# Mutating a minibinder against YceI

The target is the polyisoprenoid-binding protein YceI from Reichenbachiella.

Target sequence: MKYILTIFIISSCTFFSKAQTLKIEKGASTMEVQGTSSLHDWKSTVEEFTVEAILKEDQINNIQFSAIVKSIKSGKSGMDGNTYKALKEDKYPEIKFVSSQLNILKDRLIGTGQLTIAGKSKDIPINLIIKQNTTTTVNGNVKIKMTDYDITPPTAVFGTIKTGDEITIQFNFTLIKS

Starting binder: ETLKEFLEEVLEKLEEKLKENGEDSEDIKKLMKIIKEIKYNGKPVDGHSDEEVIKEVKKAIDFFLN

A model of the two together, with the target as the first chain:
């Protein structure tokens, strides 16, 4: 009597979702902060920021964004110094955004994440343009209010000159697979 | 340095900037108007020391022009 031992080769096809670490390409990425005031509209460039994330099929996961507050530059050192004071840079040197998951739906990156500015955290909606070719690009803007983060818009001359509360953060990120 | 001397000096520097900058001078014009209101009318700075006024005018220049 012969037993045929059929070795069941379970191809344990653990479905590896093809996951790629994404990092910012600084030479091909920009971030700009735009606001208003009694005297003029103003803008600053954020010169030092990082993004790390994991690209999956229809998702960007584990997003870690950081921007260095002292790298916010307007071309005016007086304005920059006052920006750092308003953001409490000596205590909170980084602006951070984290999200566990954003979904890719057609050309949009959609979801929510937590933005932390000056030690205050808020969940914000994300709806940005995403383009996936050899590299991944993400662009658009986010609007916030300083007062939502317990930041009083700066004033001068006993309140005669005011900074507008709404800030537009405009960015174009090129993300490369590492 | 007196408040009057400080405000005159600021106005002179702003007038020079205004002549140099042409069409991009609207913020300079607005700040000059505010400083003239302080110098000639004492507004909106009634009840503040001269040192506080100097500090606030320097803050305006540093925040928005420098």
């Amino acid at each position: 009597m012969k037993y045929i031992l059929t070795i069941f080769i379970i191809s344990s096809c653990t479905f590896f979702s093809k996951a790629q670490t994404l990092k910012i390409e600084k030479g091909a990425s920009t971030m700009e902060v735009q606001g208003t005031s009694s005297l003029h509209d103003w803008k600053s460039t954020v010169e030092e920021f990082t993004v790390e994330a994991i690209l999956k099929e229809d998702q960007i996961n584990n997003i870690q964004f950081s921007a260095i507050v002292k790298s916010i530059k307007s071309g005016k050192s007086g304005m920059d110094g006052n920006t750092y004071k308003a953001l409490k840079e000596d205590k909170y040197p980084e602006i951070k955004f984290v999200s566990s998951q954003l979904n890719i739906l057609k050309d949009r990156l959609i979801g929510t994440g937590q933005l932390t500015i000056a030690g205050k955290s808020k969940d914000i909606p994300i709806n940005l343009i995403i383009k996936q070719n050899t590299t991944t690009t993400v662009n658009g803007n986010v609007k916030i209010k300083m007062t939502d983060y317990d930041i009083t818009p700066p004033t001068a001359v006993f309140g005669t000159i005011k900074t507008g509360d709404e800030i537009t953060i405009q960015f174009n990120f090129t993300l490369i697979k590492s | 340095e007196t408040l009057k001397e400080f405000l005159e000096e600021v106005l002179e520097k702003l007038e020079e900037k205004l002549k140099e900058n042409g069409e991009d001078s609207e913020d300079i014009k607005k700040l000059m108007k505010i400083i003239k209101e302080i110098k000639y009318n004492g507004k909106p700075v009634d009840g503040h020391s001269d040192e506080e006024v100097i500090k606030e005018v320097k803050k305006a220049i540093d925040f928005f022009l420098n």

All structures and binding outcomes here are predicted by computation, not measured.

## Histidine 48 to lysine, aspartate 62 to asparagine

Predicted binding by this variant resembles that of the starting design, which remains the template. Lys48 lies against the target's Phe158, as histidine does. Asn62 gives up a backbone hydrogen bond with the target's Met79, apparently at little cost.

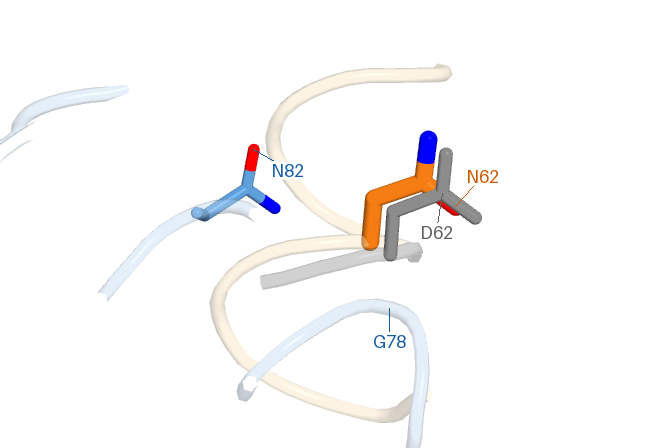
Aspartate 62 to asparagine near target Gly78 and Asn82, with the old side chain gray, the new one orange and target residues blue. Only one of the repeated predictions is pictured each time, with dashes for its possible hydrogen bonds; the discussion ignores those that don't recur across predictions.

## Leucine 31 to phenylalanine, asparagine 66 to glutamate

With both mutations included, the binder is expected to track the template closely. Phe31 presses against target Leu39 and Ile161, which leucine only grazes. However, hydrogen bonds from binder position 66 to target Met79 and from binder Asp27 to target His40 disappear. Gains and losses may cancel, and neither mutation is kept.

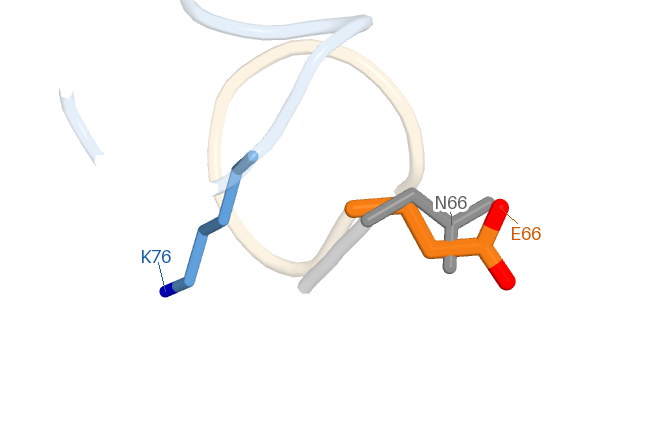
Asparagine 66 to glutamate near target Lys76.

## Phenylalanine 64 to histidine

With histidine here, predicted binding suffers. Phe64, in helix 3, nestles among target Ser37, Leu39 and Ile161, while its backbone hydrogen-bonds to His40 and Lys76. Histidine retains only the Leu39 contact, suggesting that its smaller, more polar ring fills this largely hydrophobic site poorly.

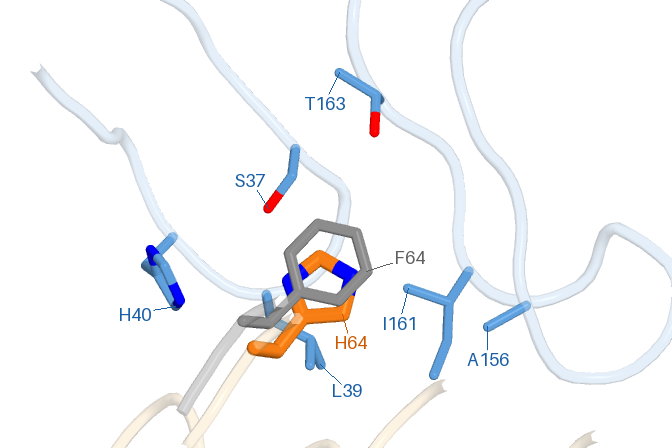
Phenylalanine 64 to histidine among target Ser37, Leu39, His40 and Ile161.

## Histidine 48 to phenylalanine, lysine 59 to tyrosine

In this binder, the pair sharply reduces predicted binding. In the template, His48 meets target Phe158, while Lys59 touches target Ala156 and hydrogen-bonds to the backbone of Thr155. Losing that bond could matter, but the variant cannot be placed reliably on the target, so the cause stays open.

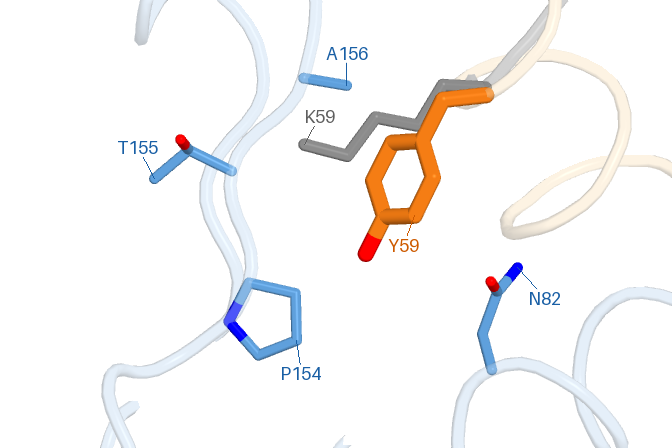
Lysine 59 to tyrosine near target Pro154, Thr155 and Ala156.

## Aspartate 27 to alanine

This mutation yields a binder predicted to grip the target more firmly, and it becomes the template. Ala27, in helix 2, still contacts target Leu39 and His40, though the hydrogen bond to His40 is gone. Binder Asp24 gains a salt bridge with target Lys76. A small, uncharged side chain plausibly sits more comfortably beside leucine than a carboxylate, which prefers water.

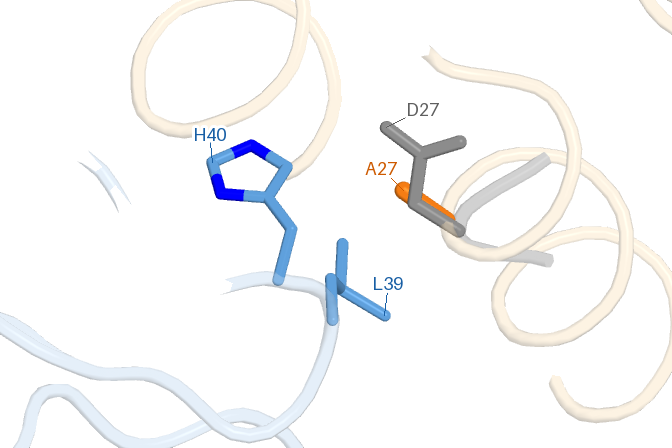
Aspartate 27 to alanine beside target Leu39 and His40.

## Alanine 27 to proline, valine 45 to leucine

With these mutations, the modelled hold on the target loosens. Pro27 still meets target Leu39 and His40, and the loop residue Leu45 still meets target Phe158, so the contacts offer no explanation. Proline may strain helix 2, but its effect is not isolated.

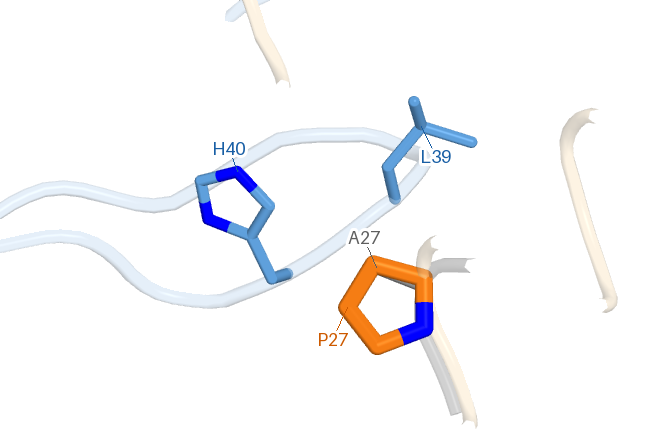
Alanine 27 to proline beside target Leu39 and His40.

## Histidine 48 to tyrosine

Computed binding by the Tyr48 variant resembles that of the template, so histidine stays. Either ring rests against the target's Phe158 from this binder loop, and the larger one seems to add nothing useful.

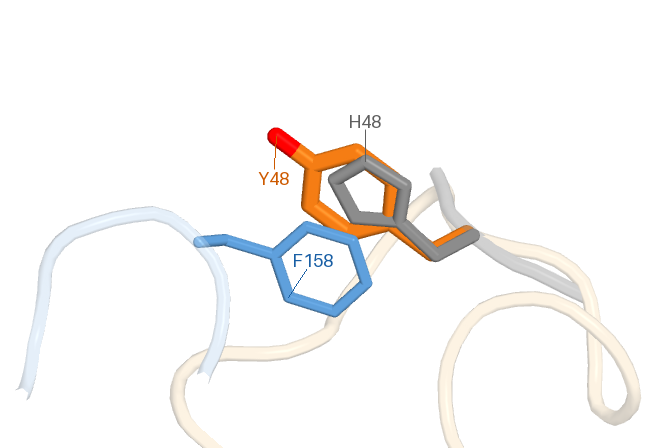
Histidine 48 to tyrosine beside target Phe158.

## Leucine 31 to tyrosine, leucine 65 to isoleucine

Carrying this pair, the binder is expected to underperform the template. Position 31 trades contact with target Leu39 for Ile161, while position 65 remains at the fringe of the interface. Tyrosine may fit awkwardly, or the beta-branched isoleucine may unsettle the end of helix 3.

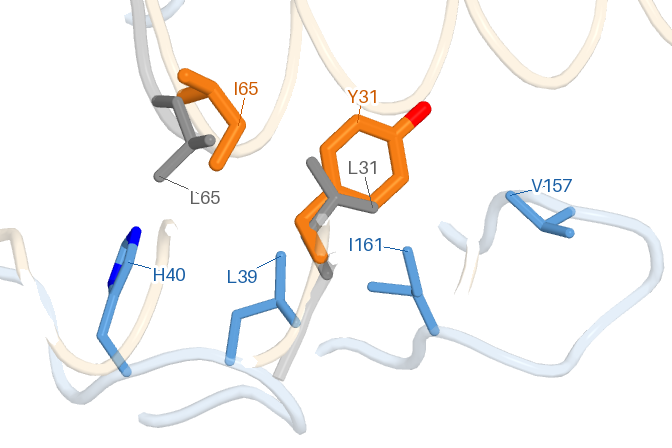
Leucine 31 to tyrosine and leucine 65 to isoleucine, with target Leu39, His40, Val157 and Ile161.

## Alanine 27 to valine, glutamate 52 to isoleucine

Here, predicted binding suffers badly. Both positions keep their target partners, Leu39 and His40 for Val27 and Phe158 for Ile52. Elsewhere, some hydrogen bonds form, but those from binder Glu56, Phe64 and Asn66 to target Phe158, His40 and Met79, respectively, are lost. Either branched side chain might shift how the binder sits.

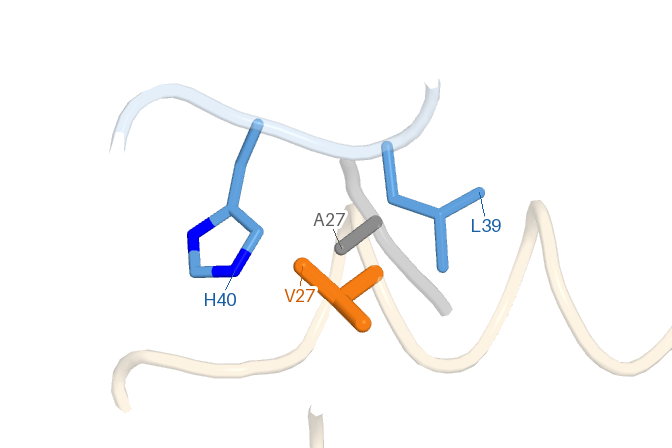
Alanine 27 to valine beside target Leu39 and His40.

## Aspartate 62 to serine

In this binder, Ser62 does not appreciably alter predicted binding and is not adopted. It hydrogen-bonds to the target's Asn82, which aspartate only brushes. Such a bond may simply replace one made to water.

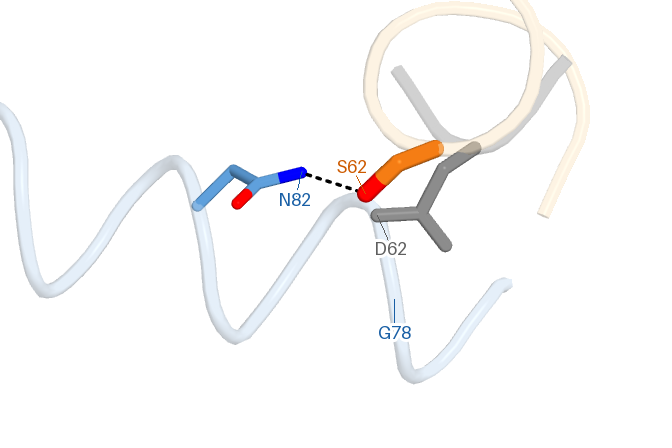
Aspartate 62 to serine near target Gly78 and Asn82.

## Alanine 27 to valine, leucine 65 to lysine

The pair yields a binder predicted to grip far less firmly than the template. Val27 keeps alanine's partners and Lys65 stays peripheral, but binder Phe63 loses target Asn82, and binder Phe64 loses target Ser37 and Leu39. Valine at 27 now features in two large setbacks, hinting that space there is tight, though each includes another mutation.

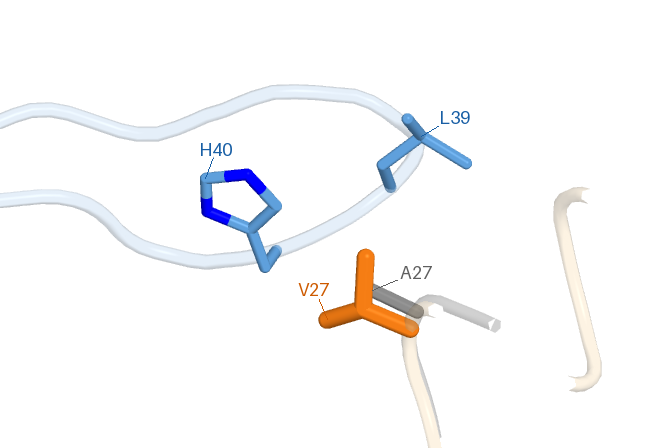
Alanine 27 to valine next to target Leu39 and His40.

## Phenylalanine 63 to methionine, phenylalanine 64 to tyrosine

With these mutations, the predicted hold tightens, and both enter the template. Met63 preserves contact with target Asn82 and Pro154. Tyr64 keeps the ring's contacts with target Ser37, Leu39 and Ile161, settles against His40, and adds hydrogen bonds to Thr163 and the backbone of Pro154.

Tyrosine's hydroxyl offers a likely explanation, since it can reach polar partners without sacrificing ring size as histidine does. Still, methionine may share the credit.

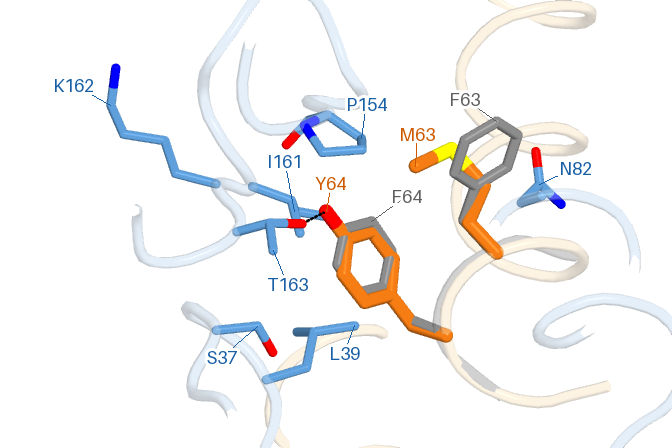
Phenylalanine 63 to methionine and phenylalanine 64 to tyrosine among target Leu39, Asn82, Pro154, Ile161 and Thr163.

## Aspartate 62 to serine, leucine 65 to alanine

Predicted binding by this variant trails far behind that of the new template. Ser62 hydrogen-bonds to target Asn82, as Asp62 now does. Ala65 loses leucine's faint contact with target Lys76, and binder Tyr64 parts from target His40. Serine alone is neutral on the previous template, so Leu65 may help position its neighbor, although the changed background leaves this uncertain.

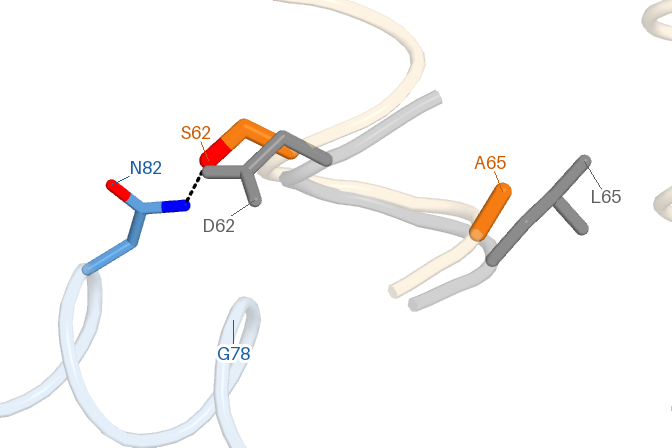
Aspartate 62 to serine and leucine 65 to alanine, with target Gly78 and Asn82.

## Histidine 48 to tyrosine, aspartate 62 to asparagine

With both included, the binder is expected to stay level with the template, and neither is kept. Tyr48 maintains contact with target Phe158, while Asn62 drops the hydrogen bond to target Asn82 without evident penalty.

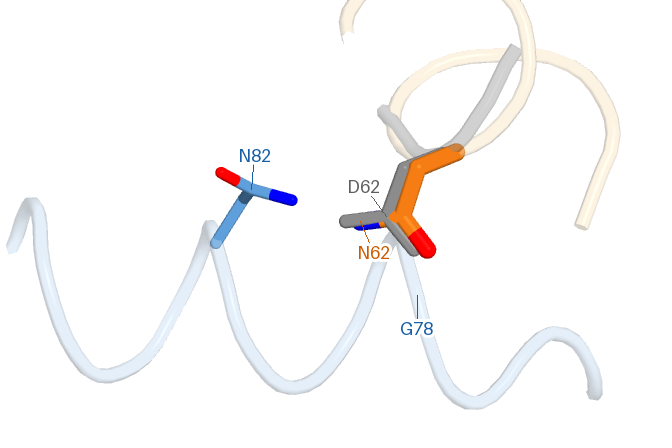
Aspartate 62 to asparagine near target Gly78 and Asn82.

## Aspartate 62 to asparagine

With Asn62 alone, computed binding is essentially unaffected, and the template stands. Asparagine merely skims target Gly78, Met79 and Asn82, supporting the idea that aspartate's charge and hydrogen bond are dispensable.

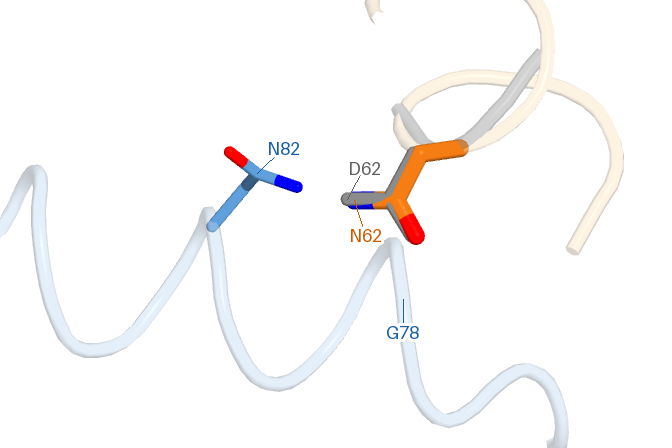
Aspartate 62 to asparagine beside target Gly78 and Asn82.

## Glutamate 56 to proline, methionine 63 to serine

In this binder, the pair greatly reduces predicted binding. Pro56 cannot make glutamate's hydrogen bonds to the backbone of target Val157 and Phe158, and may kink helix 3. Ser63 hydrogen-bonds to target Asn82 but no longer reaches Pro154. Binder Glu52, Lys59 and Asp62 also lose contacts, consistent with a disturbance along the helix.

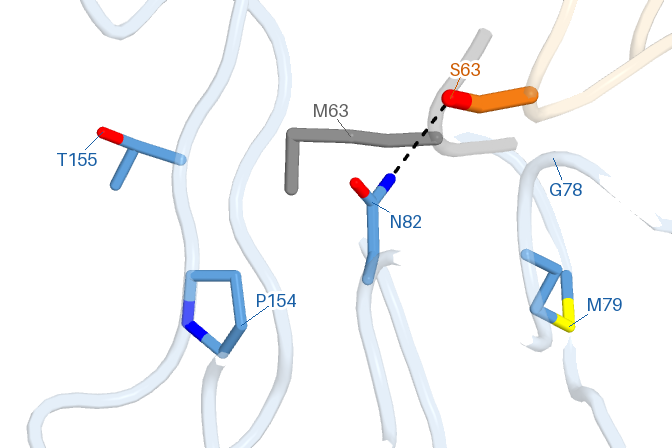
Methionine 63 to serine near target Met79, Asn82 and Pro154.

## Serine 25 to alanine

This mutation yields a binder predicted to grip about as firmly as the template, and it is not retained. Neither side chain makes lasting contact with the target from this spot in helix 2, which probably explains the indifference.

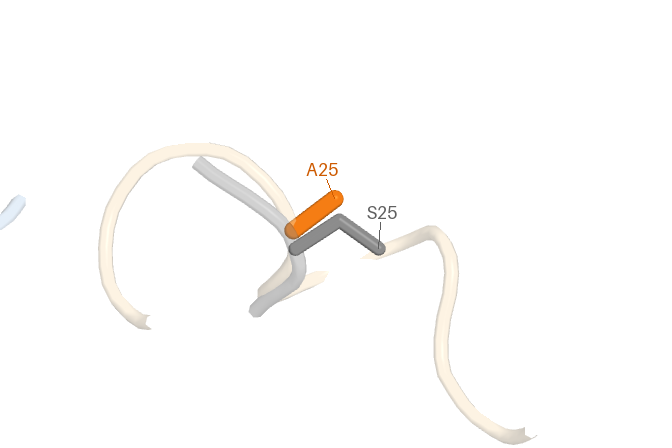
Serine 25 to alanine, with no target residue close enough to show.

## The final design

The best design combines aspartate 27 to alanine, phenylalanine 63 to methionine and phenylalanine 64 to tyrosine. It is predicted to bind far better than the start, with a confidently modelled interface.

Final sequence: ETLKEFLEEVLEKLEEKLKENGEDSEAIKKLMKIIKEIKYNGKPVDGHSDEEVIKEVKKAIDMYLN

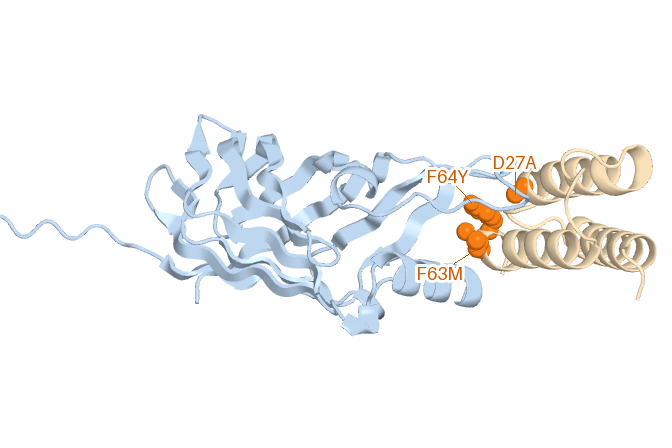
The final complex, with the target pale blue, the binder pale orange and the changed side chains as orange spheres.

## What YceI wants from a binder

The predictions favor a small, uncharged residue at binder position 27, against target Leu39 and His40, and a large aromatic at 64, between target Leu39 and Ile161. The preferred combination has Tyr64, which adds hydrogen bonds, beside a hydrophobic Met63 that reaches target Pro154.

In the modelled interface, binder Val45, His48, Glu52 and Val53 surround target Phe158, while binder Glu56 and Lys59 hydrogen-bond to that target loop's backbone. These look worth preserving, though position 48 also accepts lysine or tyrosine, and 62 accepts asparagine.

The predictions disfavor histidine at 64. Judging only from paired mutations, they also argue against proline in the contacting helices, valine at 27, tyrosine at 59, and replacing Leu65, however slight its own contact with the target.